# Designing a minibinder for Streptococcus PduH

The target is the PduH protein from Streptococcus.

Target sequence: MELAYTRKPTIRLIATDNAPADKVAQIGYGIEEEGIPFSLVSPDELSDPVSLAHVAATQSQLLVGIACDGRDAVLHYRNLPLEKFIYRIKDYSAIPDHVLRLFGSNAARLVKGVPFKKSDLLETSF

Starting binder: NKRELKRLKRKAKRLRRKIQRYEKEGKSRKVIIKAILEFFKALQELSEKFGADVLDDFIKYFFFQ

A model of the two together, with the target as the first chain:
């Protein structure tokens, strides 16, 4: 039983019920390629995707959160103001899989302290 | 105070280099995650003591290169 009782530090990924599971999986593969663990959960309460990503970051012992709803994927960090998301992909279900893996890789890179991989398809508040 | 900010910035830079070195050396996942958590503690301390503006500049410096 892999296990609500373990305090394993993970990136927290919150996915809503209408998030496309195959695209969420691609983000997860990007995180795994960098060797960083993540946990995938449903939201306690629905909110806009930027707020939800910040919630995920507050739940993460690695301080990094991702939210995926039916339209947007957002990467956030616990210690940033709510509006200062790191990256967002609008309408991510239409985005090539390698960009989704790059987005997931950047969540892991945030954890590792290494520079992000760049893509014009990733919006940033920075 | 300026001395504490300078100390924390140097600590964060040192911890980042340690993480990069450990990855190049093929250290175990557990050893690398421990170093990562030390780096995050340094960043959290910067945010708590000197505010989000300093953290924002650090995020730009370390990640958006």
């Amino acid at each position: 039983m892999e296990l609500a009782y373990t305090r394993k530090p993970t990136i927290r990924l919150i996915a809503t019920d209408n998030a496309p599971a195959d695209k969420v999986a691609q983000i997860g593969y990007g995180i795994e390629e960098e060797g960083i663990p993540f946990s995938l959960v449903s939201p306690d309460e629905l909110s806009d995707p930027v707020s939800l990503a910040h919630v995920a970051a507050t739940q993460s012992q690695l301080l990094v959160g991702i939210a995926c709803d039916g339209r947007d994927a957002v990467l956030h960090y616990r210690n940033l103001p709510l509006e200062k998301f790191i990256y967002r992909i609008k309408d991510y279900s239409a985005i090539p899989d390698h960009v989704l893996r790059l987005f997931g890789s950047n969540a892991a890179r945030l954890v590792k302290g290494v520079p992000f991989k760049k893509s014009d398809l990733l919006e940033t508040s920075f | 105070n300026k001395r504490e900010l300078k100390r924390l910035k140097r600590k964060a830079k040192r911890l980042r280099r340690k993480i990069q070195r450990y990855e190049k050396e093929g250290k175990s996942r557990k050893v690398i995650i421990k170093a990562i958590l030390e780096f995050f503690k340094a960043l959290q301390e910067l945010s708590e003591k000197f505010g989000a503006d300093v953290l924002d500049d650090f995020i730009k410096y370390f990640f958006f290169q």

All structures here are computed, and so is every judgment of whether an edit helps, harms or preserves binding; nothing was measured.

## Trial 1: Glu23Ile and Phe63Tyr

What do Glu23Ile and Phe63Tyr do to the starting binder? Predicted affinity rises sharply, and this design becomes the baseline.

In helix 3, Tyr63 keeps the old ring's contacts with target Leu110, Gly113, Val114 and Phe116, including a hydrogen bond between its backbone and Phe116's. It adds a hydrogen bond to the Leu110 backbone. In helix 1, Ile23 gives up a salt bridge to target Lys112 but still rests against it. Tyrosine's hydroxyl is a plausible source of the gain, though neither edit is tested alone.

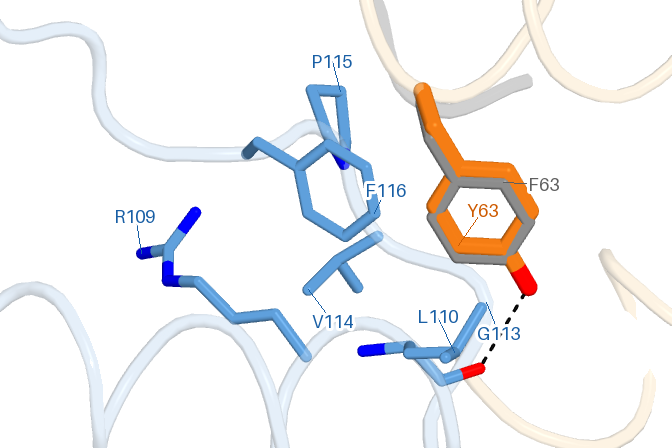
Phe63Tyr near target Leu110, Gly113, Val114 and Phe116, with the old side chain gray, the new one orange and target residues blue. Here and below, any dashes link polar atoms that lie close in one sampled model; the description keeps to bonds found in a majority of the models.

## Trial 2: Ile33Glu, Phe40Arg and Tyr63Leu

How does the binder fare with Ile33Glu, Phe40Arg and Tyr63Leu? It is far inferior by the score, and the baseline stands.

The model cannot place this variant reliably. In the baseline's helix 2, Ile33 meets target Pro9 and Leu62, while Phe40 covers Leu62, Leu63, Val64, Tyr77 and Val111. Charges probably suit these greasy surfaces poorly, and Leu63 in the binder lacks both the tyrosine's ring and its hydroxyl.

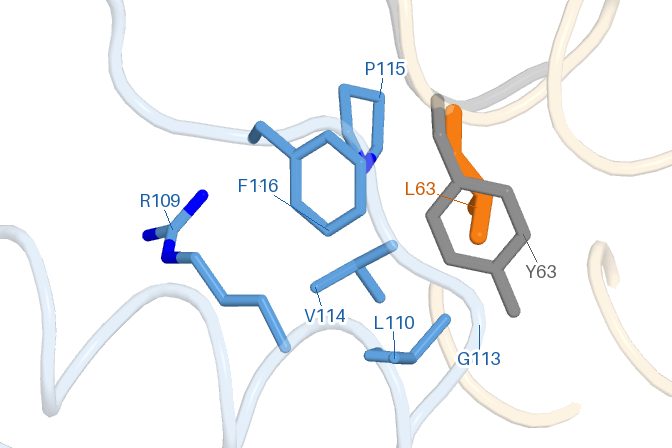
Tyr63Leu with target Leu110, Gly113, Val114 and Phe116.

## Trial 3: Arg16Leu and Arg29Leu

What follows from Arg16Leu and Arg29Leu? The modelled interaction gets much weaker, so neither is kept.

Leu16 in helix 1 still touches target Gly113 but loses arginine's hydrogen bond to that backbone. Leu29 in helix 2 removes a positive charge near target Lys8 and trades Pro37 for Pro9. Binder Phe40 also slips off target Tyr77 and Val111, so the cost may extend beyond the edited sites.

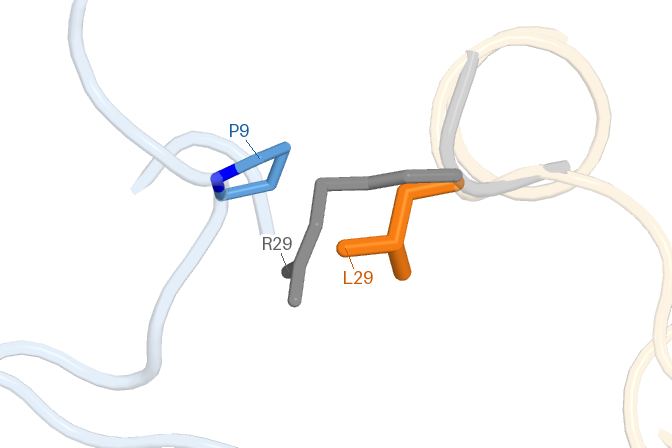
Arg29Leu beside target Pro9, with the old binder superimposed on the new pose.

## Trial 4: Ile19Arg

Which way does Ile19Arg move the prediction? The edit is computed to be unfavorable and is dropped.

Ile19 in helix 1 lies against target Lys112. Arginine exchanges that contact for a hydrogen bond to the target's Val111 backbone, while binder Ile59 loses target Leu80. The new bond apparently does not repay the lost packing, perhaps because it also brings a positive charge near a lysine.

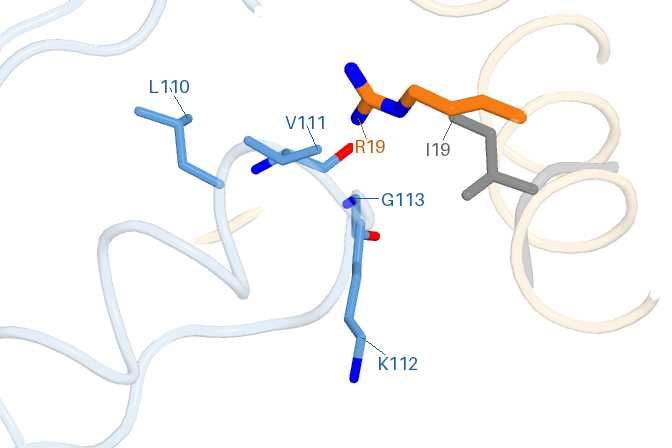
Ile19Arg with target Leu110, Val111, Lys112 and Gly113.

## Trial 5: Arg29Gln and Ile59Val

What about Arg29Gln with Ile59Val? Predicted affinity falls, leaving the baseline in place.

Gln29 only grazes target Pro37. In helix 3, Ile59 spans target Tyr77, Leu80 and Phe126, whereas valine, one carbon shorter, retains only Phe126. An underfilled hydrophobic patch is the likely cost, although the edits are not separated.

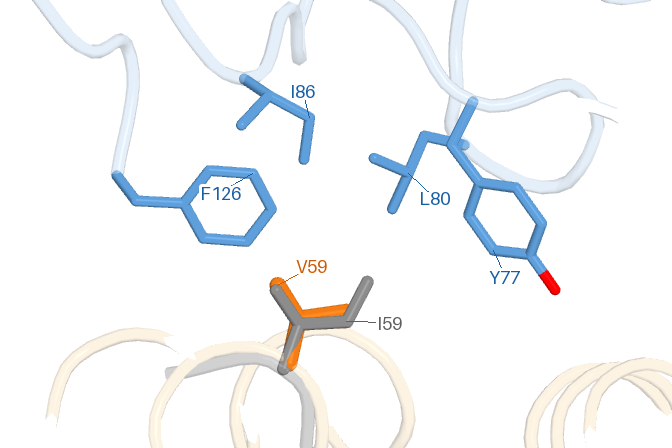
Ile59Val among target Tyr77, Leu80, Ile86 and Phe126.

## Trial 6: Ile19Val, Leu37Glu and Ala52Gly

How do Ile19Val, Leu37Glu and Ala52Gly act together? They are predicted to destabilize the complex greatly, and the set is discarded.

Val19 preserves the contact with target Lys112. Glu37 in helix 2, like the leucine before it, only skims target Gln61. Gly52 loses alanine's contact with target Pro81, and its flexibility may loosen helix 3. These small contact changes do not fully explain so large a drop.

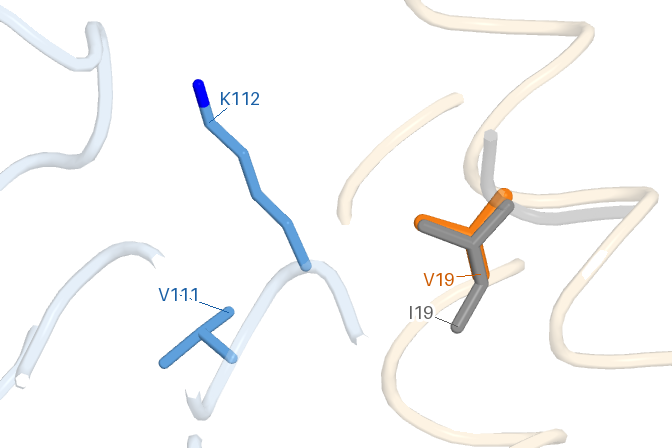
Ile19Val beside target Val111 and Lys112.

## Trial 7: Phe40His

What does Phe40His do on its own? The modelled interaction gets stronger, making this the new baseline.

Histidine gives up target Leu62 and Val64 but stays against Leu63, Tyr77 and Val111. It adds hydrogen bonds to Tyr77 and to the backbones of Leu110 and Val111. This mostly hydrophobic site thus offers polar partners, which a compact ring with nitrogen atoms seems well shaped to use.

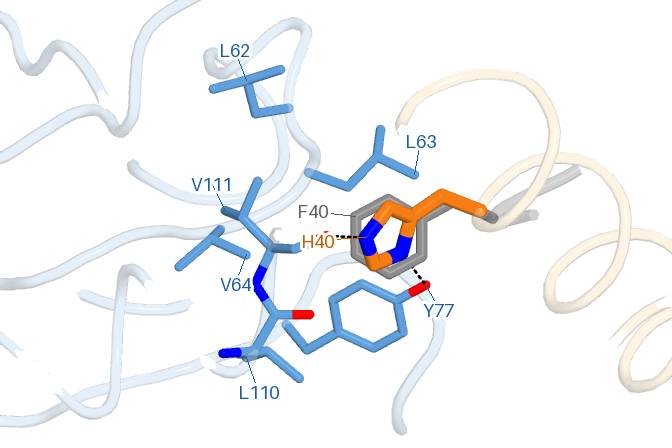
Phe40His among target Leu63, Tyr77, Leu110 and Val111.

## Trial 8: Ile19Gln and Ile36Lys

Where do Ile19Gln and Ile36Lys lead? Predicted affinity drops steeply, and both are set aside.

Gln19 replaces packing against target Lys112 with a hydrogen bond to its backbone, and binder Ile23 loses that lysine too. In helix 2, Lys36 keeps isoleucine's contact with target Val111 but also reaches Lys112. Lost nonpolar contact and neighboring positive charges could both contribute.

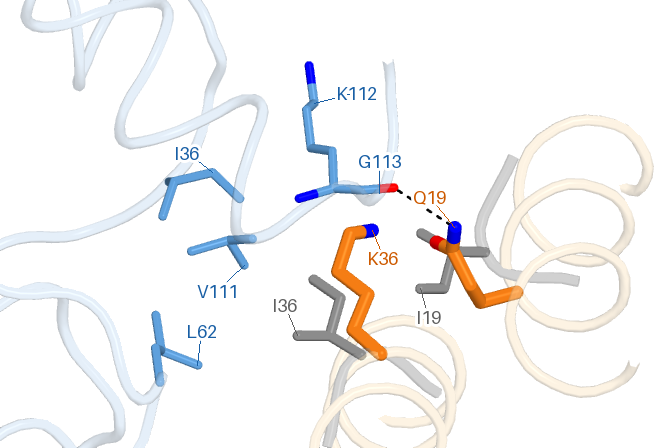
Ile36Lys and Ile19Gln near target Val111, Lys112 and Gly113.

## Trial 9: Phe39Trp and Phe62Met

What comes of Phe39Trp and Phe62Met? Predicted affinity holds about level, so the baseline is unchanged.

Trp39 in helix 2 lies against target Gly113 as phenylalanine did, and Met62 in helix 3 inherits a glancing contact with target Pro115. Neither finds a new partner, which may be why the swaps matter little.

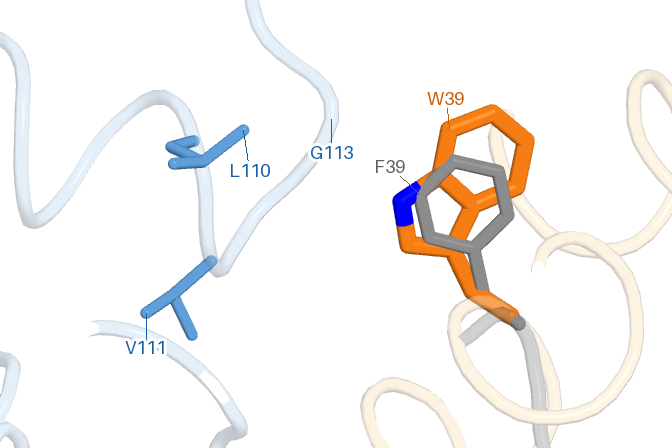
Phe39Trp near target Leu110, Val111 and Gly113.

## Trial 10: Asp56Met, Lys60Phe and Phe64Val

What is the net effect of Asp56Met, Lys60Phe and Phe64Val? The variant is roughly equal by the score and is not adopted.

In helix 3, Met56 adds target Lys84 to its Phe126 contact, and Phe60 settles against Phe126, which lysine only brushed. In the terminal loop, Val64 keeps target Phe116 but loses Tyr87, Thr124, Phe126 and a backbone hydrogen bond to Lys118. Gains and losses may cancel, so Phe64 is not shown to be dispensable.

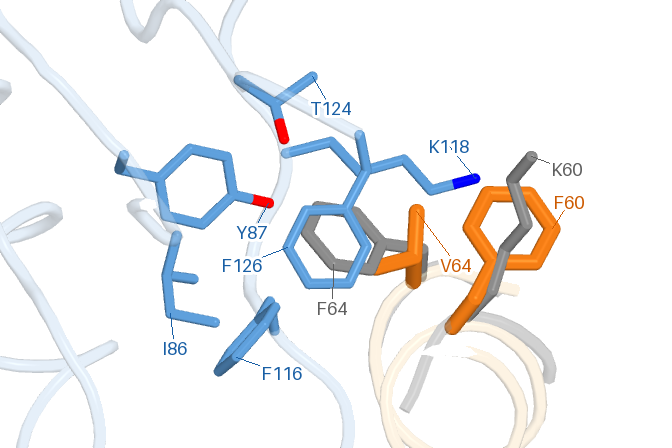
Phe64Val and Lys60Phe with target Tyr87, Phe116, Thr124 and Phe126.

## Trial 11: Ile19Phe and Gln20Leu

How does helix 1 respond to Ile19Phe and Gln20Leu? The pair is computed to be strongly unfavorable and goes no further.

Phe19 still meets target Lys112, but Leu20 cannot make glutamine's hydrogen bond to that residue's backbone and only brushes target Val114. Binder Arg16 and Ile23 also lose packing, against target Gly113 and Lys112 respectively. The bulkier ring, the missing bond or both may unsettle the helix.

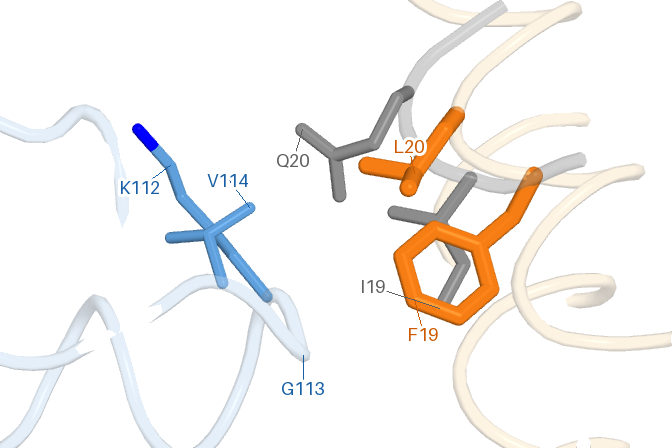
Ile19Phe and Gln20Leu beside target Lys112, Gly113 and Val114.

## Trial 12: Arg29Val

What happens with Arg29Val alone? The modelled interaction is about as strong as before, and the baseline stays.

In this baseline, Arg29 donates a hydrogen bond to the backbone of target Gly35. Valine makes no lasting target contact, and binder Ile33 loses target Pro9. Arginine therefore seems to contribute little overall, which casts suspicion on the accompanying edits in trials 3 and 5.

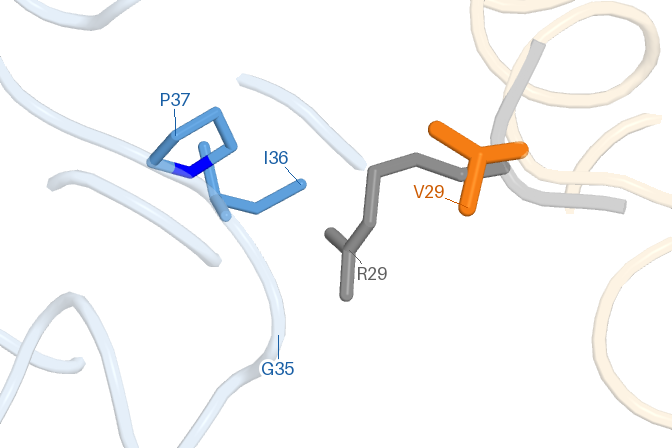
Arg29Val near target Gly35, Ile36 and Pro37.

## Trial 13: Arg29Gln and Tyr63Lys

What do Arg29Gln and Tyr63Lys produce? A large fall in predicted affinity, so neither is carried forward.

No dependable binding arrangement emerges. Lysine removes the ring that lay against target Leu110, Gly113, Val114 and Phe116, and brings a charge instead. Since position 29 tolerates valine, and both variants that replace Tyr63 lose a reliable placement, the tyrosine is the likelier cause.

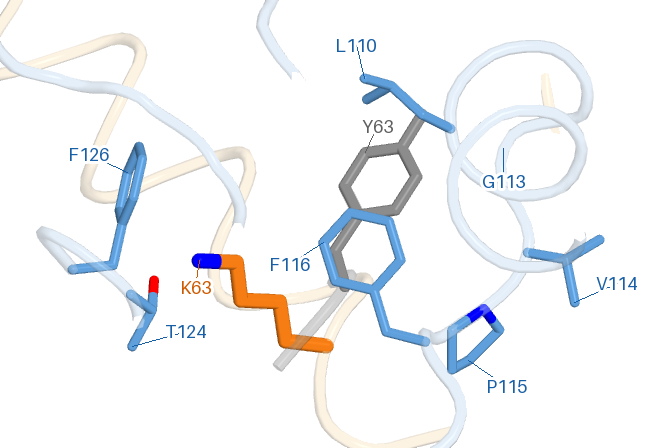
Tyr63Lys with target Leu110, Gly113, Val114 and Phe116, the variant overlaid on the earlier design's pose.

## Trial 14: Arg16Tyr and Phe62Asn

How do Arg16Tyr and Phe62Asn compare with the baseline? They are inferior by the score and are left behind.

The binder docks differently. Arg16's hydrogen bond to the target's Gly113 backbone is gone, and Tyr16 instead touches and hydrogen bonds to target Asn79. Asn62 loses the faint contact with target Pro115. Arginine may help set the binder's orientation, but the rearrangement prevents blaming either edit.

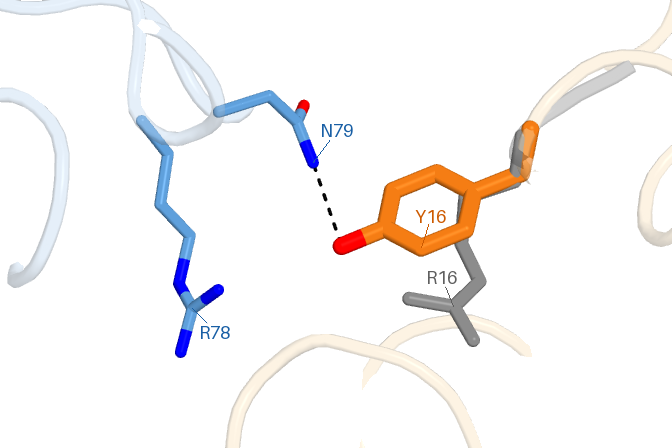
Arg16Tyr near target Arg78 and Asn79, with the old binder superimposed on the new pose.

## Trial 15: Ile59Val, Lys60Arg and Phe64Tyr

What results from Ile59Val, Lys60Arg and Phe64Tyr? The trio is predicted to destabilize the complex, and the baseline remains.

The binder again sits differently, with all three positions leaving target Phe126. Val59 grazes target Gln61 and Leu63, Arg60 brushes target Tyr5, and Tyr64 has no steady partner. Each swap looks conservative, yet together they may spoil the fit around the target's aromatic residues.

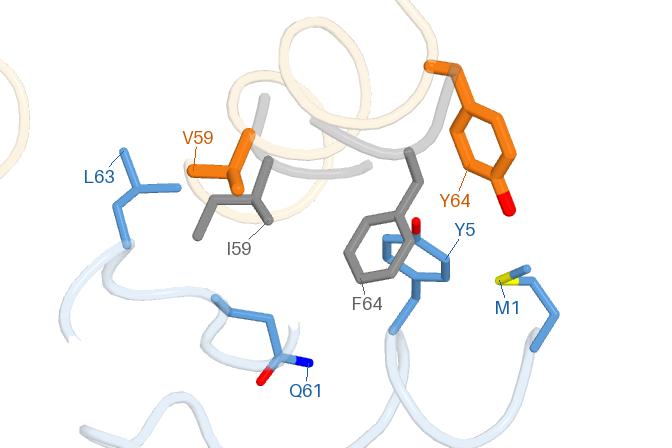
Phe64Tyr and Ile59Val with target Tyr5, Gln61 and Leu63, the old binder overlaid on the new pose.

## Trial 16: Leu37His, Leu43Asp and Gln44Tyr

What do Leu37His, Leu43Asp and Gln44Tyr bring to helix 2? The modelled interaction weakens greatly, and none is retained.

Replacing leucines that made only light contact, His37 hydrogen bonds to the target's Gln61 backbone and Asp43 to target Tyr77. However, Tyr44 mostly loses glutamine's contact with target Asn79, and binder Phe39 and Ile59 lose target Gly113 and Leu80 respectively. The new bonds probably cannot offset the lost packing and the cost of taking polar groups out of water.

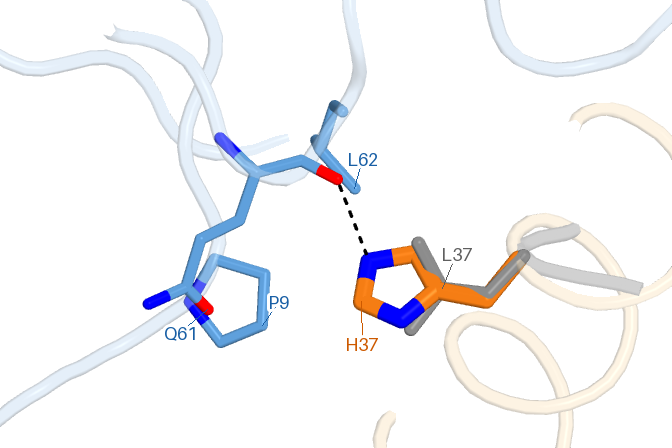
Leu37His near target Pro9, Gln61 and Leu62.

## Trial 17: Ile19Val, Arg29Glu and Asp56Glu

What is the outcome of Ile19Val, Arg29Glu and Asp56Glu? Predicted affinity rises, and all three enter the baseline.

Val19 stays against target Lys112. Glu29 trades the hydrogen bond to the target's Gly35 backbone for a salt bridge with target Lys8. The longer Glu56 keeps target Phe126 and also reaches Pro81 and Lys84. Better charge pairing and reach are plausible reasons, though no edit is isolated. Val19's presence here suggests that trial 6 suffered mainly from its other edits.

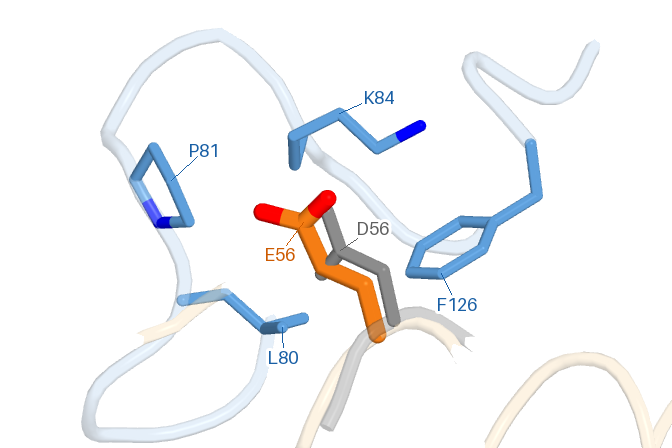
Asp56Glu among target Leu80, Pro81, Lys84 and Phe126.

## The final design

The design from trial 17 is the best overall, far superior to the start by the score and with a confidently predicted interface. It carries Ile19Val, Glu23Ile, Arg29Glu, Phe40His, Asp56Glu and Phe63Tyr.

Final binder: NKRELKRLKRKAKRLRRKVQRYIKEGKSEKVIIKAILEFHKALQELSEKFGADVLEDFIKYFYFQ

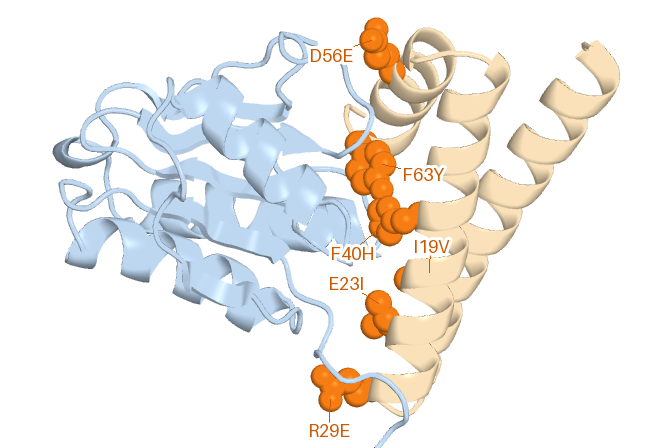
The final complex, with the target pale blue, the binder pale orange and side chains that differ from the start as orange spheres.

## What this target wants from a binder

The predictions favor rings that both pack and hydrogen bond: binder Tyr63 against the target's Leu110 to Phe116 stretch, and binder His40 among target Leu63, Tyr77 and Val111. Only the histidine's benefit is isolated.

Around these, they favor hydrophobic side chains that fit. Binder Ile59 and Phe64 cover the patch around target Phe126, binder Ile36 meets target Val111, and valine or isoleucine at 19 joins Ile23 against target Lys112. Polar groups appear to suit particular partners: binder Arg16 and Gln20 bond to the target's Gly113 backbone, and glutamates at 29 and 56 lie by target Lys8 and Lys84. Positions 29, 39 and 62 allow some variation.

The predictions argue against replacing Tyr63, shortening Ile59, adding positive charge beside target Lys112, and gaining hydrogen bonds at the expense of the surrounding packing. Most of these warnings rest on combined edits, and whether any of these designs really binds is unknown.